Client: My target is the NIF system FeS cluster assembly NifU N-terminal domain-containing protein: MSKEAKIRDKEGKAWLYTDVVKDHFFNPKNLLKHGEEENYNADASGRVGSPACGDEMALWLKIDKKSERITECKWQTFGCASAIASTSMLSVMVTENGGMKVDDALKIKPQDILARLGGLPARKVHCSVLGDQALRTAINDWFQKTGQNQRIINV

My starting minibinder is: SNYKHLPFMQNEVALLMRKARTKADRLRRRLVLNLIDSVAFIIAYLGGEGKEKSEEEVAEIVREIVRAAQRAKNPEEVREGVVDTLKRWRN

Modelled complex:
Amino acid sequence: MSKEAKIRDKEGKAWLYTDVVKDHFFNPKNLLKHGEEENYNADASGRVGSPACGDEMALWLKIDKKSERITECKWQTFGCASAIASTSMLSVMVTENGGMKVDDALKIKPQDILARLGGLPARKVHCSVLGDQALRTAINDWFQKTGQNQRIINV
Amino acid sequence: SNYKHLPFMQNEVALLMRKARTKADRLRRRLVLNLIDSVAFIIAYLGGEGKEKSEEEVAEIVREIVRAAQRAKNPEEVREGVVDTLKRWRN
């Protein structure tokens, strides 16, 4: 039920996480557990963020070369609950329904992730922008590793 | 305009983790601070059904989170400690 109490600030704005956001925070999907990186034979990876501030996002992909569908998407972040939930949702979006083709995955925008989450509090919306950047970086890595440099995009 | 105890929670984390001297300890502190804002949203929800957590209850929640983070071996265990703490205080 998504009728959890909606506490409003003094301006009347709702500032609660949706049930979907809470689920992805409490039960993150496709999280790559620390220490498992060495045994995860990813086809490609992408990392974004600033090591200086500790706001990092890492994403690993397995991609079927023939169909170009993303078969697995694992991730790690040091971000807040909103970053965790948005990256968890992105990982589901690209792997559901038999896997998304890389060209379709490149079209994912932050607002697509936000829509699937049912929104974020206004001051947390910016946390959702790292996941799609990490995904594009990982797909570029795949293009490079598979000799498809002509497909590399600006991130 | 956020949860009224958030500054108190942030200050408690800063105080309890003030001796973070190693890279690992500073990362733990950063992770807890990143999560504590989200904890404030969740605690406000727990109290929104007519039962607000007291300042003493909020302080104990923060202490439990910090103790779990200090025992954590990796970032996932810090998050798990936050999750476990919040589940204990849901009622």

What does the site look like?

Consultant: The target offers aromatic side chains at W15, Y17, F25, F26 and F78, positive charges at R123 and K124, and a loop bearing K33 and H34. The binder meets them mainly with helices 2 and 4. All the structures and binding effects I describe are computed rather than measured.

Client: What do the binder substitutions S1R, E49S and R79W do?

Consultant: Together they are predicted to be harmful. Binder R79, on helix 4, hydrogen-bonds to the target's F25 backbone and lies against its P28 and I84. Tryptophan may not reproduce that, but the mutant cannot be placed reliably, so its contacts are unknown.

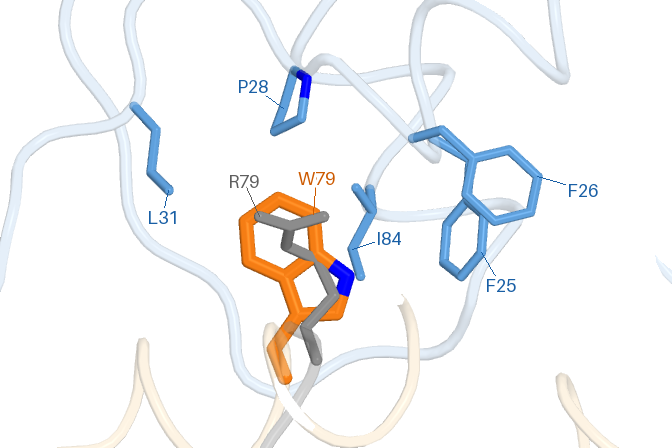
R79W beside target F25, P28 and I84, with the old side chain gray, the new one orange and target residues blue. Throughout, dashed lines are the polar contacts of just the one model drawn; the text goes by what most predictions agree on, which may be fewer bonds.

Client: What about Y3D, D37L and G48N?

Consultant: This mutant is predicted to be harmful, and its position is uncertain. Binder D37, on helix 2, forms salt bridges with target R123 and K124, which leucine cannot do. Y3D also removes a ring that rests on target W15.

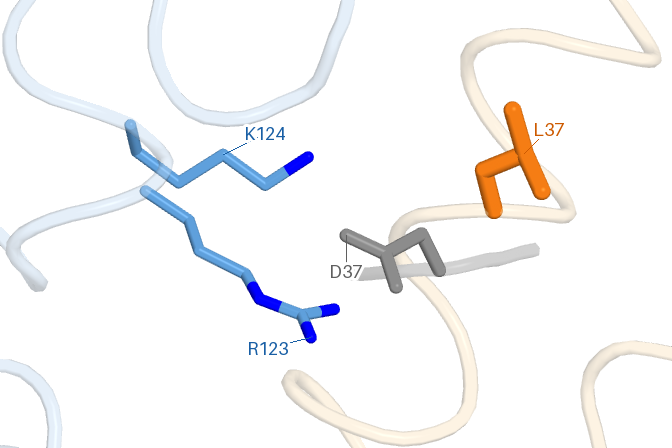
D37L with target R123 and K124.

Client: And N34D, N74S and E76L?

Consultant: They are expected to be harmful. In the start, binder N34 hydrogen-bonds to the target's F78 backbone, while binder N74 and E76 meet target H34. Aspartate lacks asparagine's side-chain donor and leucine is nonpolar, but without a dependable complex these are only possible causes.

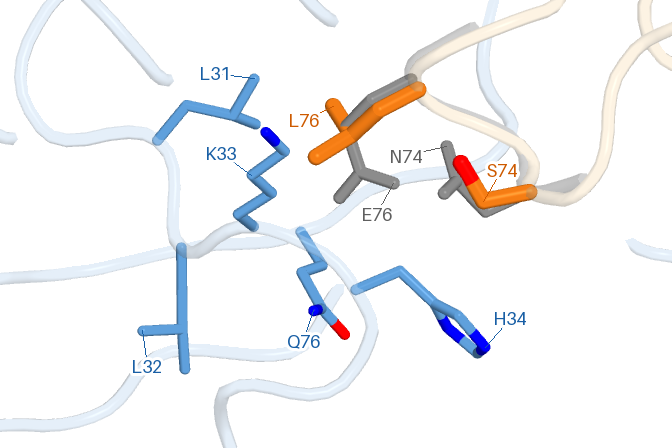
E76L and N74S overlaid on the earlier pose, near target K33 and H34.

Client: How do D37I and F41L fare?

Consultant: The pair is predicted to be harmful, with no clear binding mode. Isoleucine cannot keep the salt bridges, and leucine replaces a helix 2 ring that touches target W15, Y17, P121, R123 and K124.

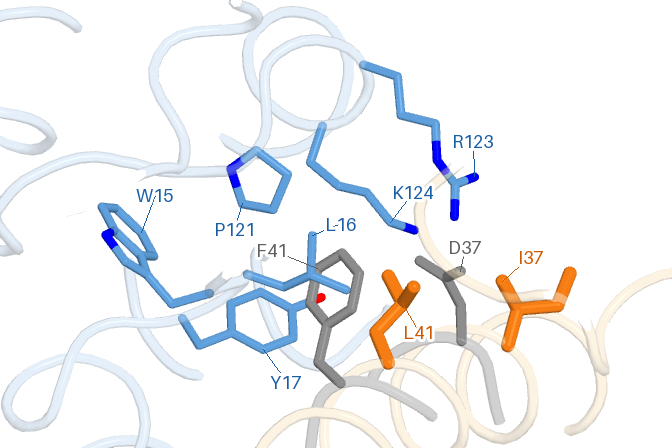
F41L and D37I among target W15, Y17, R123 and K124.

Client: What of F41A, A44V and V82N?

Consultant: These are also modelled as harmful. The same ring goes, the binder grows bulkier beside target W15, and helix 4 gains a polar group near target F25. The new arrangement is too uncertain to assign blame.

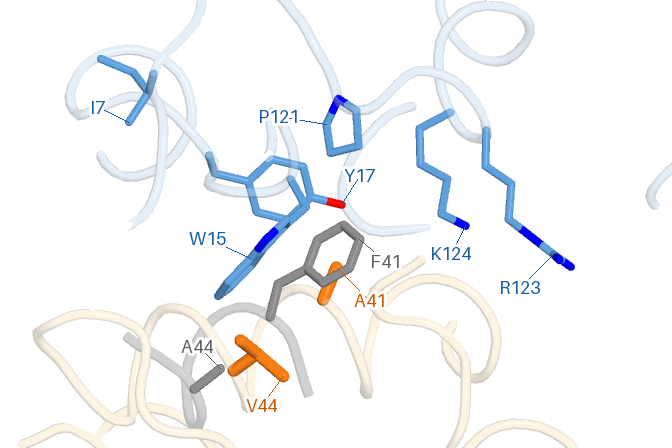
F41A and A44V near target W15, Y17 and P121.

Client: And L31I, F41V and R79K?

Consultant: The prediction is harmful. Binder L31 rests on target F78, and isoleucine changes its shape, while valine shrinks position 41 and lysine keeps arginine's charge without its broad tip. No trustworthy complex emerges, and the start remains the current lead.

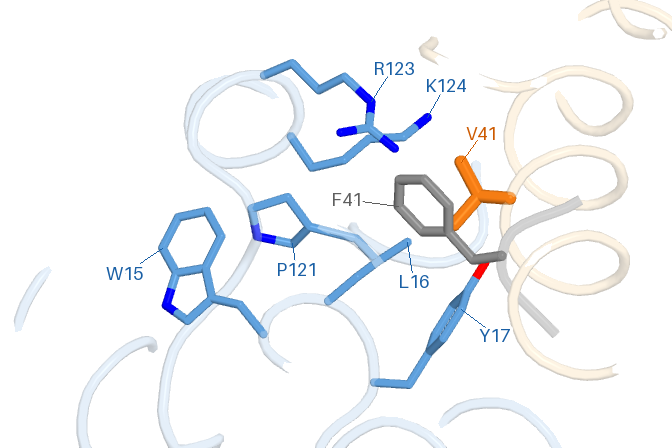
F41V near target W15, Y17 and R123.

Client: What happens with E49H, R79Y and V83Y?

Consultant: They are predicted to be harmful. Binder V83 sits against target F25 and F26, where tyrosine might be too large, though the mutant's placement is unresolved.

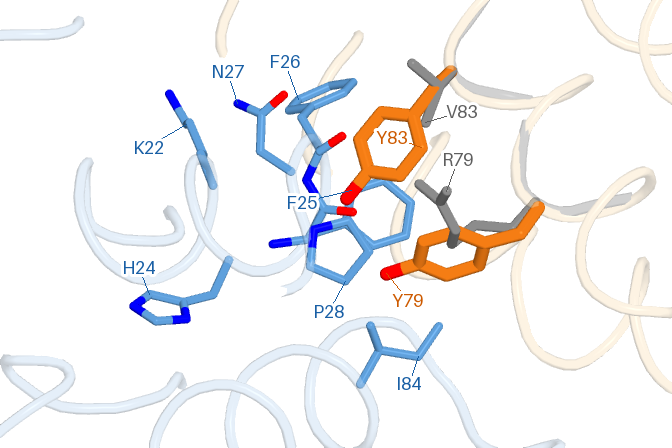
R79Y and V83Y overlaid on the earlier pose, by target F25, F26 and P28.

Client: How about F41V, Y45Q and G48E?

Consultant: This mutant is predicted to be very helpful and becomes the current lead. Along binder helix 2, V41 covers a smaller patch, target L16 and Y17. Q45 keeps tyrosine's contact with target L16, reaches its K22 and hydrogen-bonds to its Y17 backbone. Binder E48 meets target W15, where glycine only grazed target I7. F41V also appears in a harmful mutant, so the accompanying substitutions seem to matter.

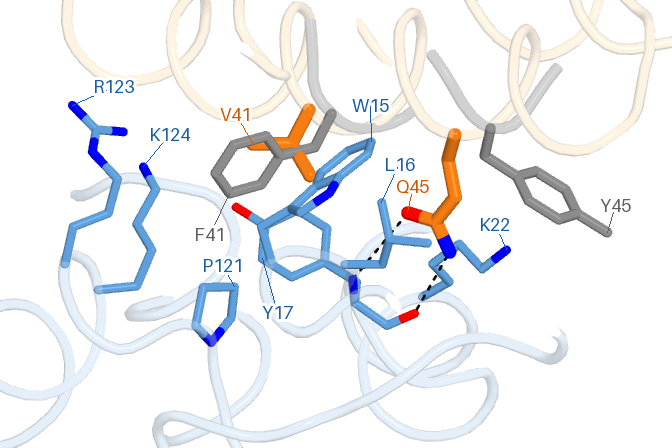
F41V and Y45Q with target L16, Y17 and K22.

Client: On that lead, what do L31M and L86Y do?

Consultant: They are predicted to be very harmful. The new side chains still meet target F78 and F26, respectively, but the binder shifts and its S38 loses a hydrogen bond to target Y17. A longer or bulkier side chain may push the helices out of position.

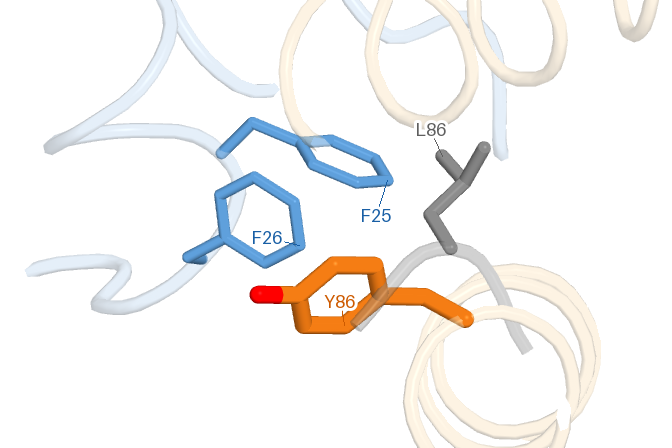
L86Y beside target F25 and F26.

Client: And S38T with L86A?

Consultant: That pair is computed to be very harmful. On helix 2, binder S38 hydrogen-bonds to target Y17 and the A81 backbone. Threonine touches both but bonds to neither, perhaps because its methyl group misdirects the hydroxyl. Binder A86 still reaches target F26, though with a smaller side chain, so either substitution could contribute.

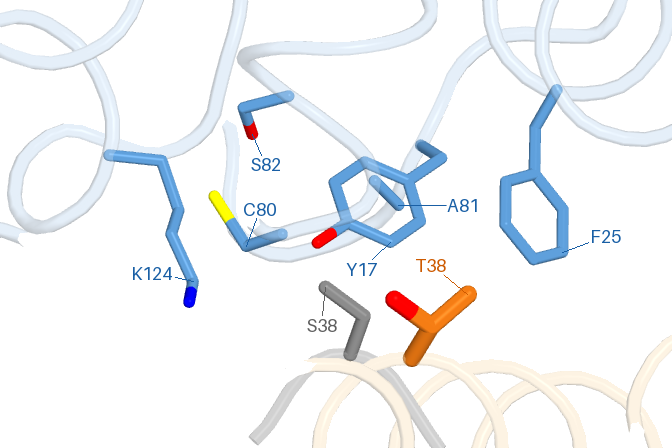
S38T among target Y17, F25 and A81.

Client: What about L31I and E76D?

Consultant: They are predicted to be helpful, and both join the current lead. Binder I31 stays on target F78. On helix 4, D76 keeps glutamate's hydrogen bond to the target's H34 backbone and adds one to that histidine's side chain. The shorter acid may fit this loop better, though its effect is not isolated.

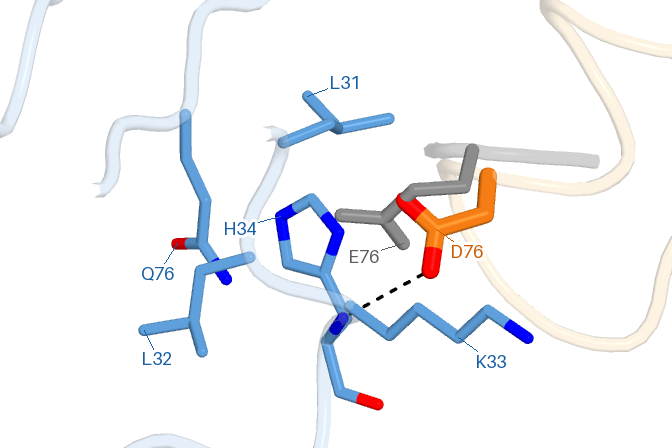
E76D beside target K33 and H34.

Client: How do Y3F and E57D compare?

Consultant: They are predicted to be harmless but bring no gain, so the lead stands. Binder loop residue 3 loses its hydrogen bond to target R123 and its contact with target W15, yet still touches that arginine. Binder position 57 has no lasting contact either way.

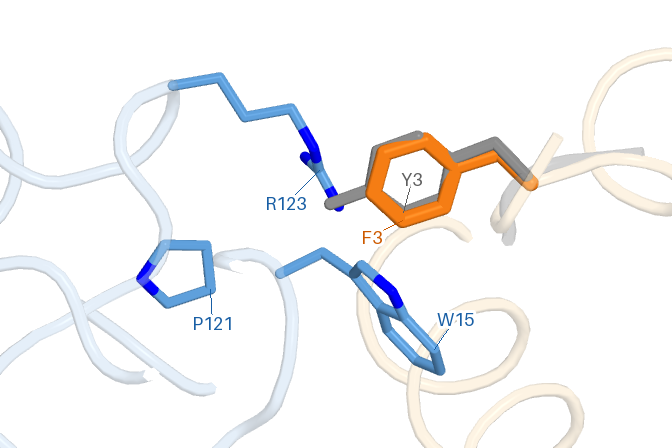
Y3F near target W15, P121 and R123.

Client: And R30P, R79A and R90K?

Consultant: The prediction is very harmful. R79A gives up the contact with target I84, and binder L27 leaves target F78. Binder R30 only brushes the target, but proline there could distort helix 2. Neither residue at binder position 90 makes a steady contact.

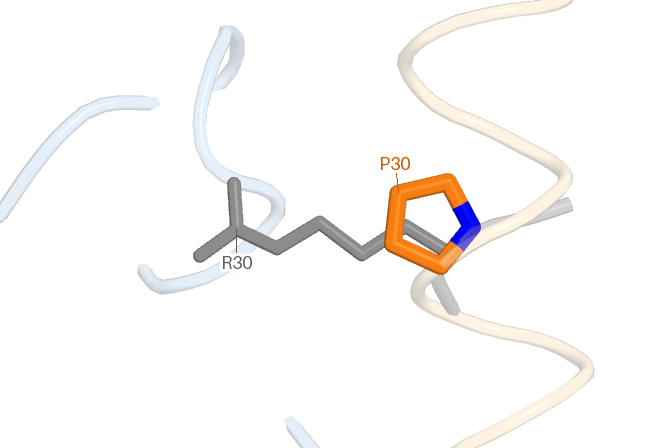
R30P with the old binder overlaid on the new pose and no target residue near enough to draw.

Client: What do R79E and V83S give?

Consultant: They are expected to be very harmful, with no reliable placement. One reverses a charge beside target I84, and the other offers a small polar group to target F25 and F26, whose rings probably prefer hydrocarbon.

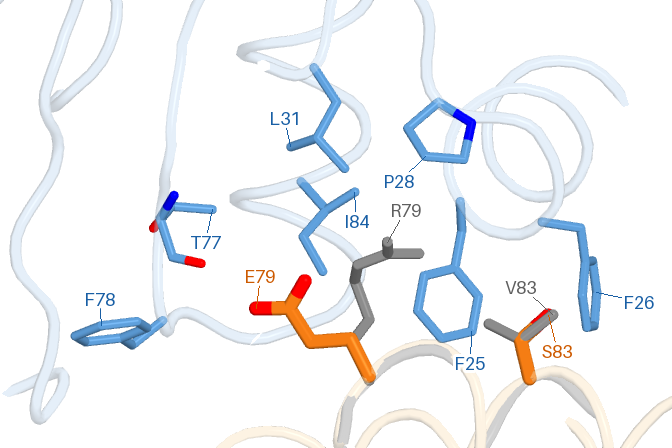
R79E and V83S overlaid on the earlier pose, near target F25, F26 and I84.

Client: How about N34Y and P75Y?

Consultant: This mutant is predicted to be very harmful. Binder N34 hydrogen-bonds to the target backbone at G54 and F78, and tyrosine keeps only the G54 bond. Binder Y75 gains a bond to the target's G79 backbone but loses proline's contact with target H34. Binder L27 and L35 also lose aromatic partners, suggesting that the added bulk disturbs nearby packing.

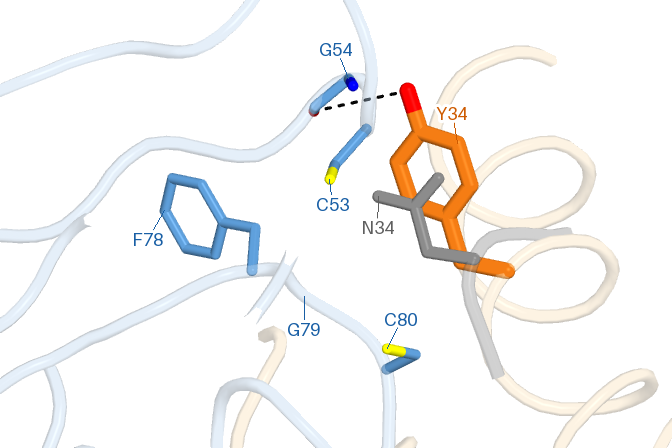
N34Y beside target G54, F78 and G79.

Client: And Y3E with L6W?

Consultant: The pair is modelled as harmless, leaving the lead unchanged. Binder E3 trades tyrosine's packing and hydrogen bond for a salt bridge with target R123, which may compensate. Position 6, on binder helix 1, never settles against the target.

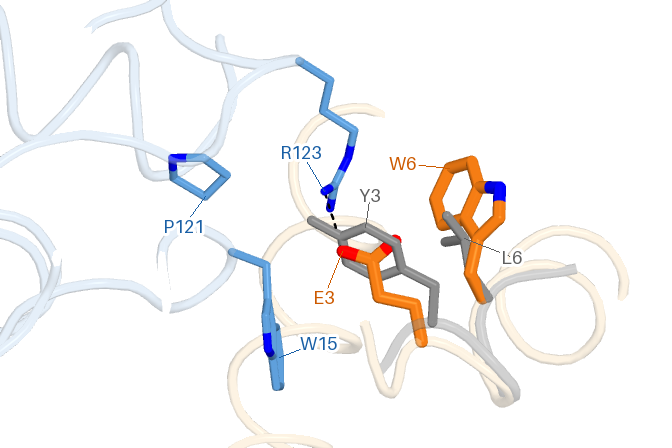
Y3E and L6W with target W15, P121 and R123.

Client: What about Y3F and N34S?

Consultant: They are predicted to be harmless and are not carried forward. Binder F3 lies against target W15 and R123 without tyrosine's hydrogen bond. Binder S34 loses the bond to target G54 but keeps the one to the F78 backbone, hinting that the latter matters more.

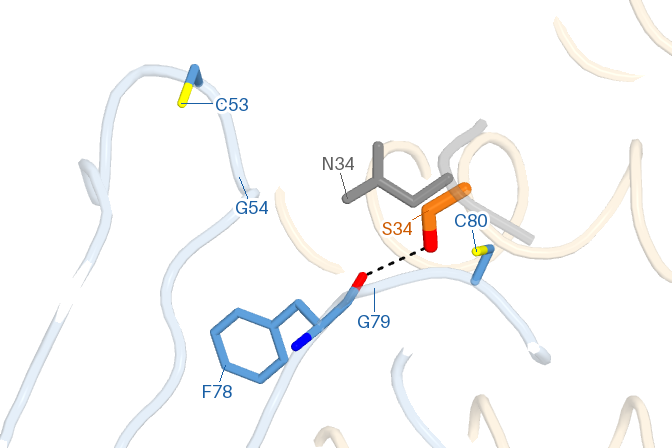
N34S beside target G54, F78 and G79.

Client: And Q45D, D76L and R79V?

Consultant: Together they are predicted to be harmful. Binder D45 exchanges the bond to the target's Y17 backbone for a salt bridge with its K22. Binder L76 touches target H34 without hydrogen-bonding, and V79 meets target F78 instead of I84. The new contacts apparently do not repay the losses.

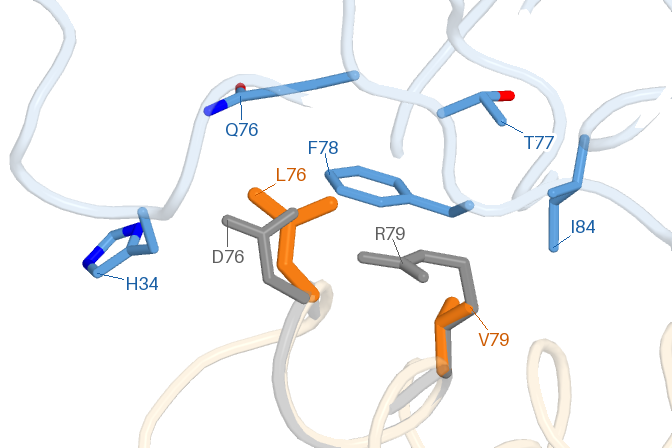
D76L and R79V near target H34, F78 and I84, with the old binder overlaid on the new pose.

Client: Which design ranks best overall?

Consultant: The current lead, carrying L31I, F41V, Y45Q, G48E and E76D, is predicted to be far better than the start: SNYKHLPFMQNEVALLMRKARTKADRLRRRIVLNLIDSVAVIIAQLGEEGKEKSEEEVAEIVREIVRAAQRAKNPDEVREGVVDTLKRWRN

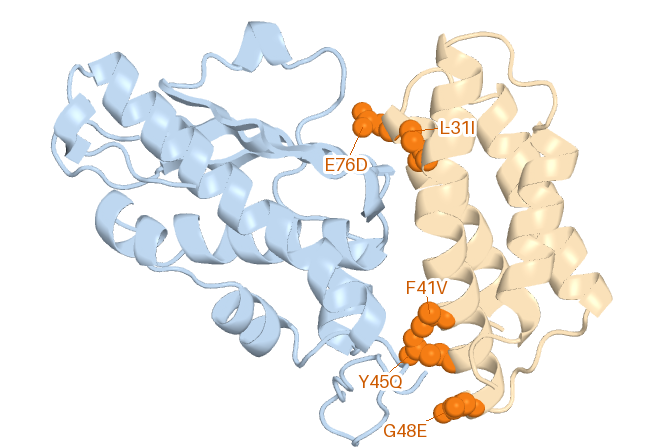
The whole final complex, with the target pale blue, the binder pale orange and side chains that differ from the start as orange spheres.

Client: So what does this target want from a binder?

Consultant: Every mutant combines substitutions, so preferences at single positions are inferences. The predictions favor aliphatic side chains against the target's rings: binder L27 and I31 on target F78, V41 on target Y17, and L35, I42, V83 and L86 across target F25 and F26.

They also favor well-fitted polar groups. Binder S38 and Q45 hydrogen-bond to target Y17, D76 bonds to target H34, and asparagine or serine at binder position 34 reaches the target's F78 backbone. The binder's acids face positive charges, D37 at target R123 and K124 and E48 at target K13. Binder position 3 tolerates a ring or glutamate.

The predictions argue for keeping binder R79, since every mutant replacing it fares worse. They disfavor combinations that put tyrosine at binder positions 34, 75, 83 or 86, hydrophobic residues at 37 or 76, threonine at 38, or proline within helix 2.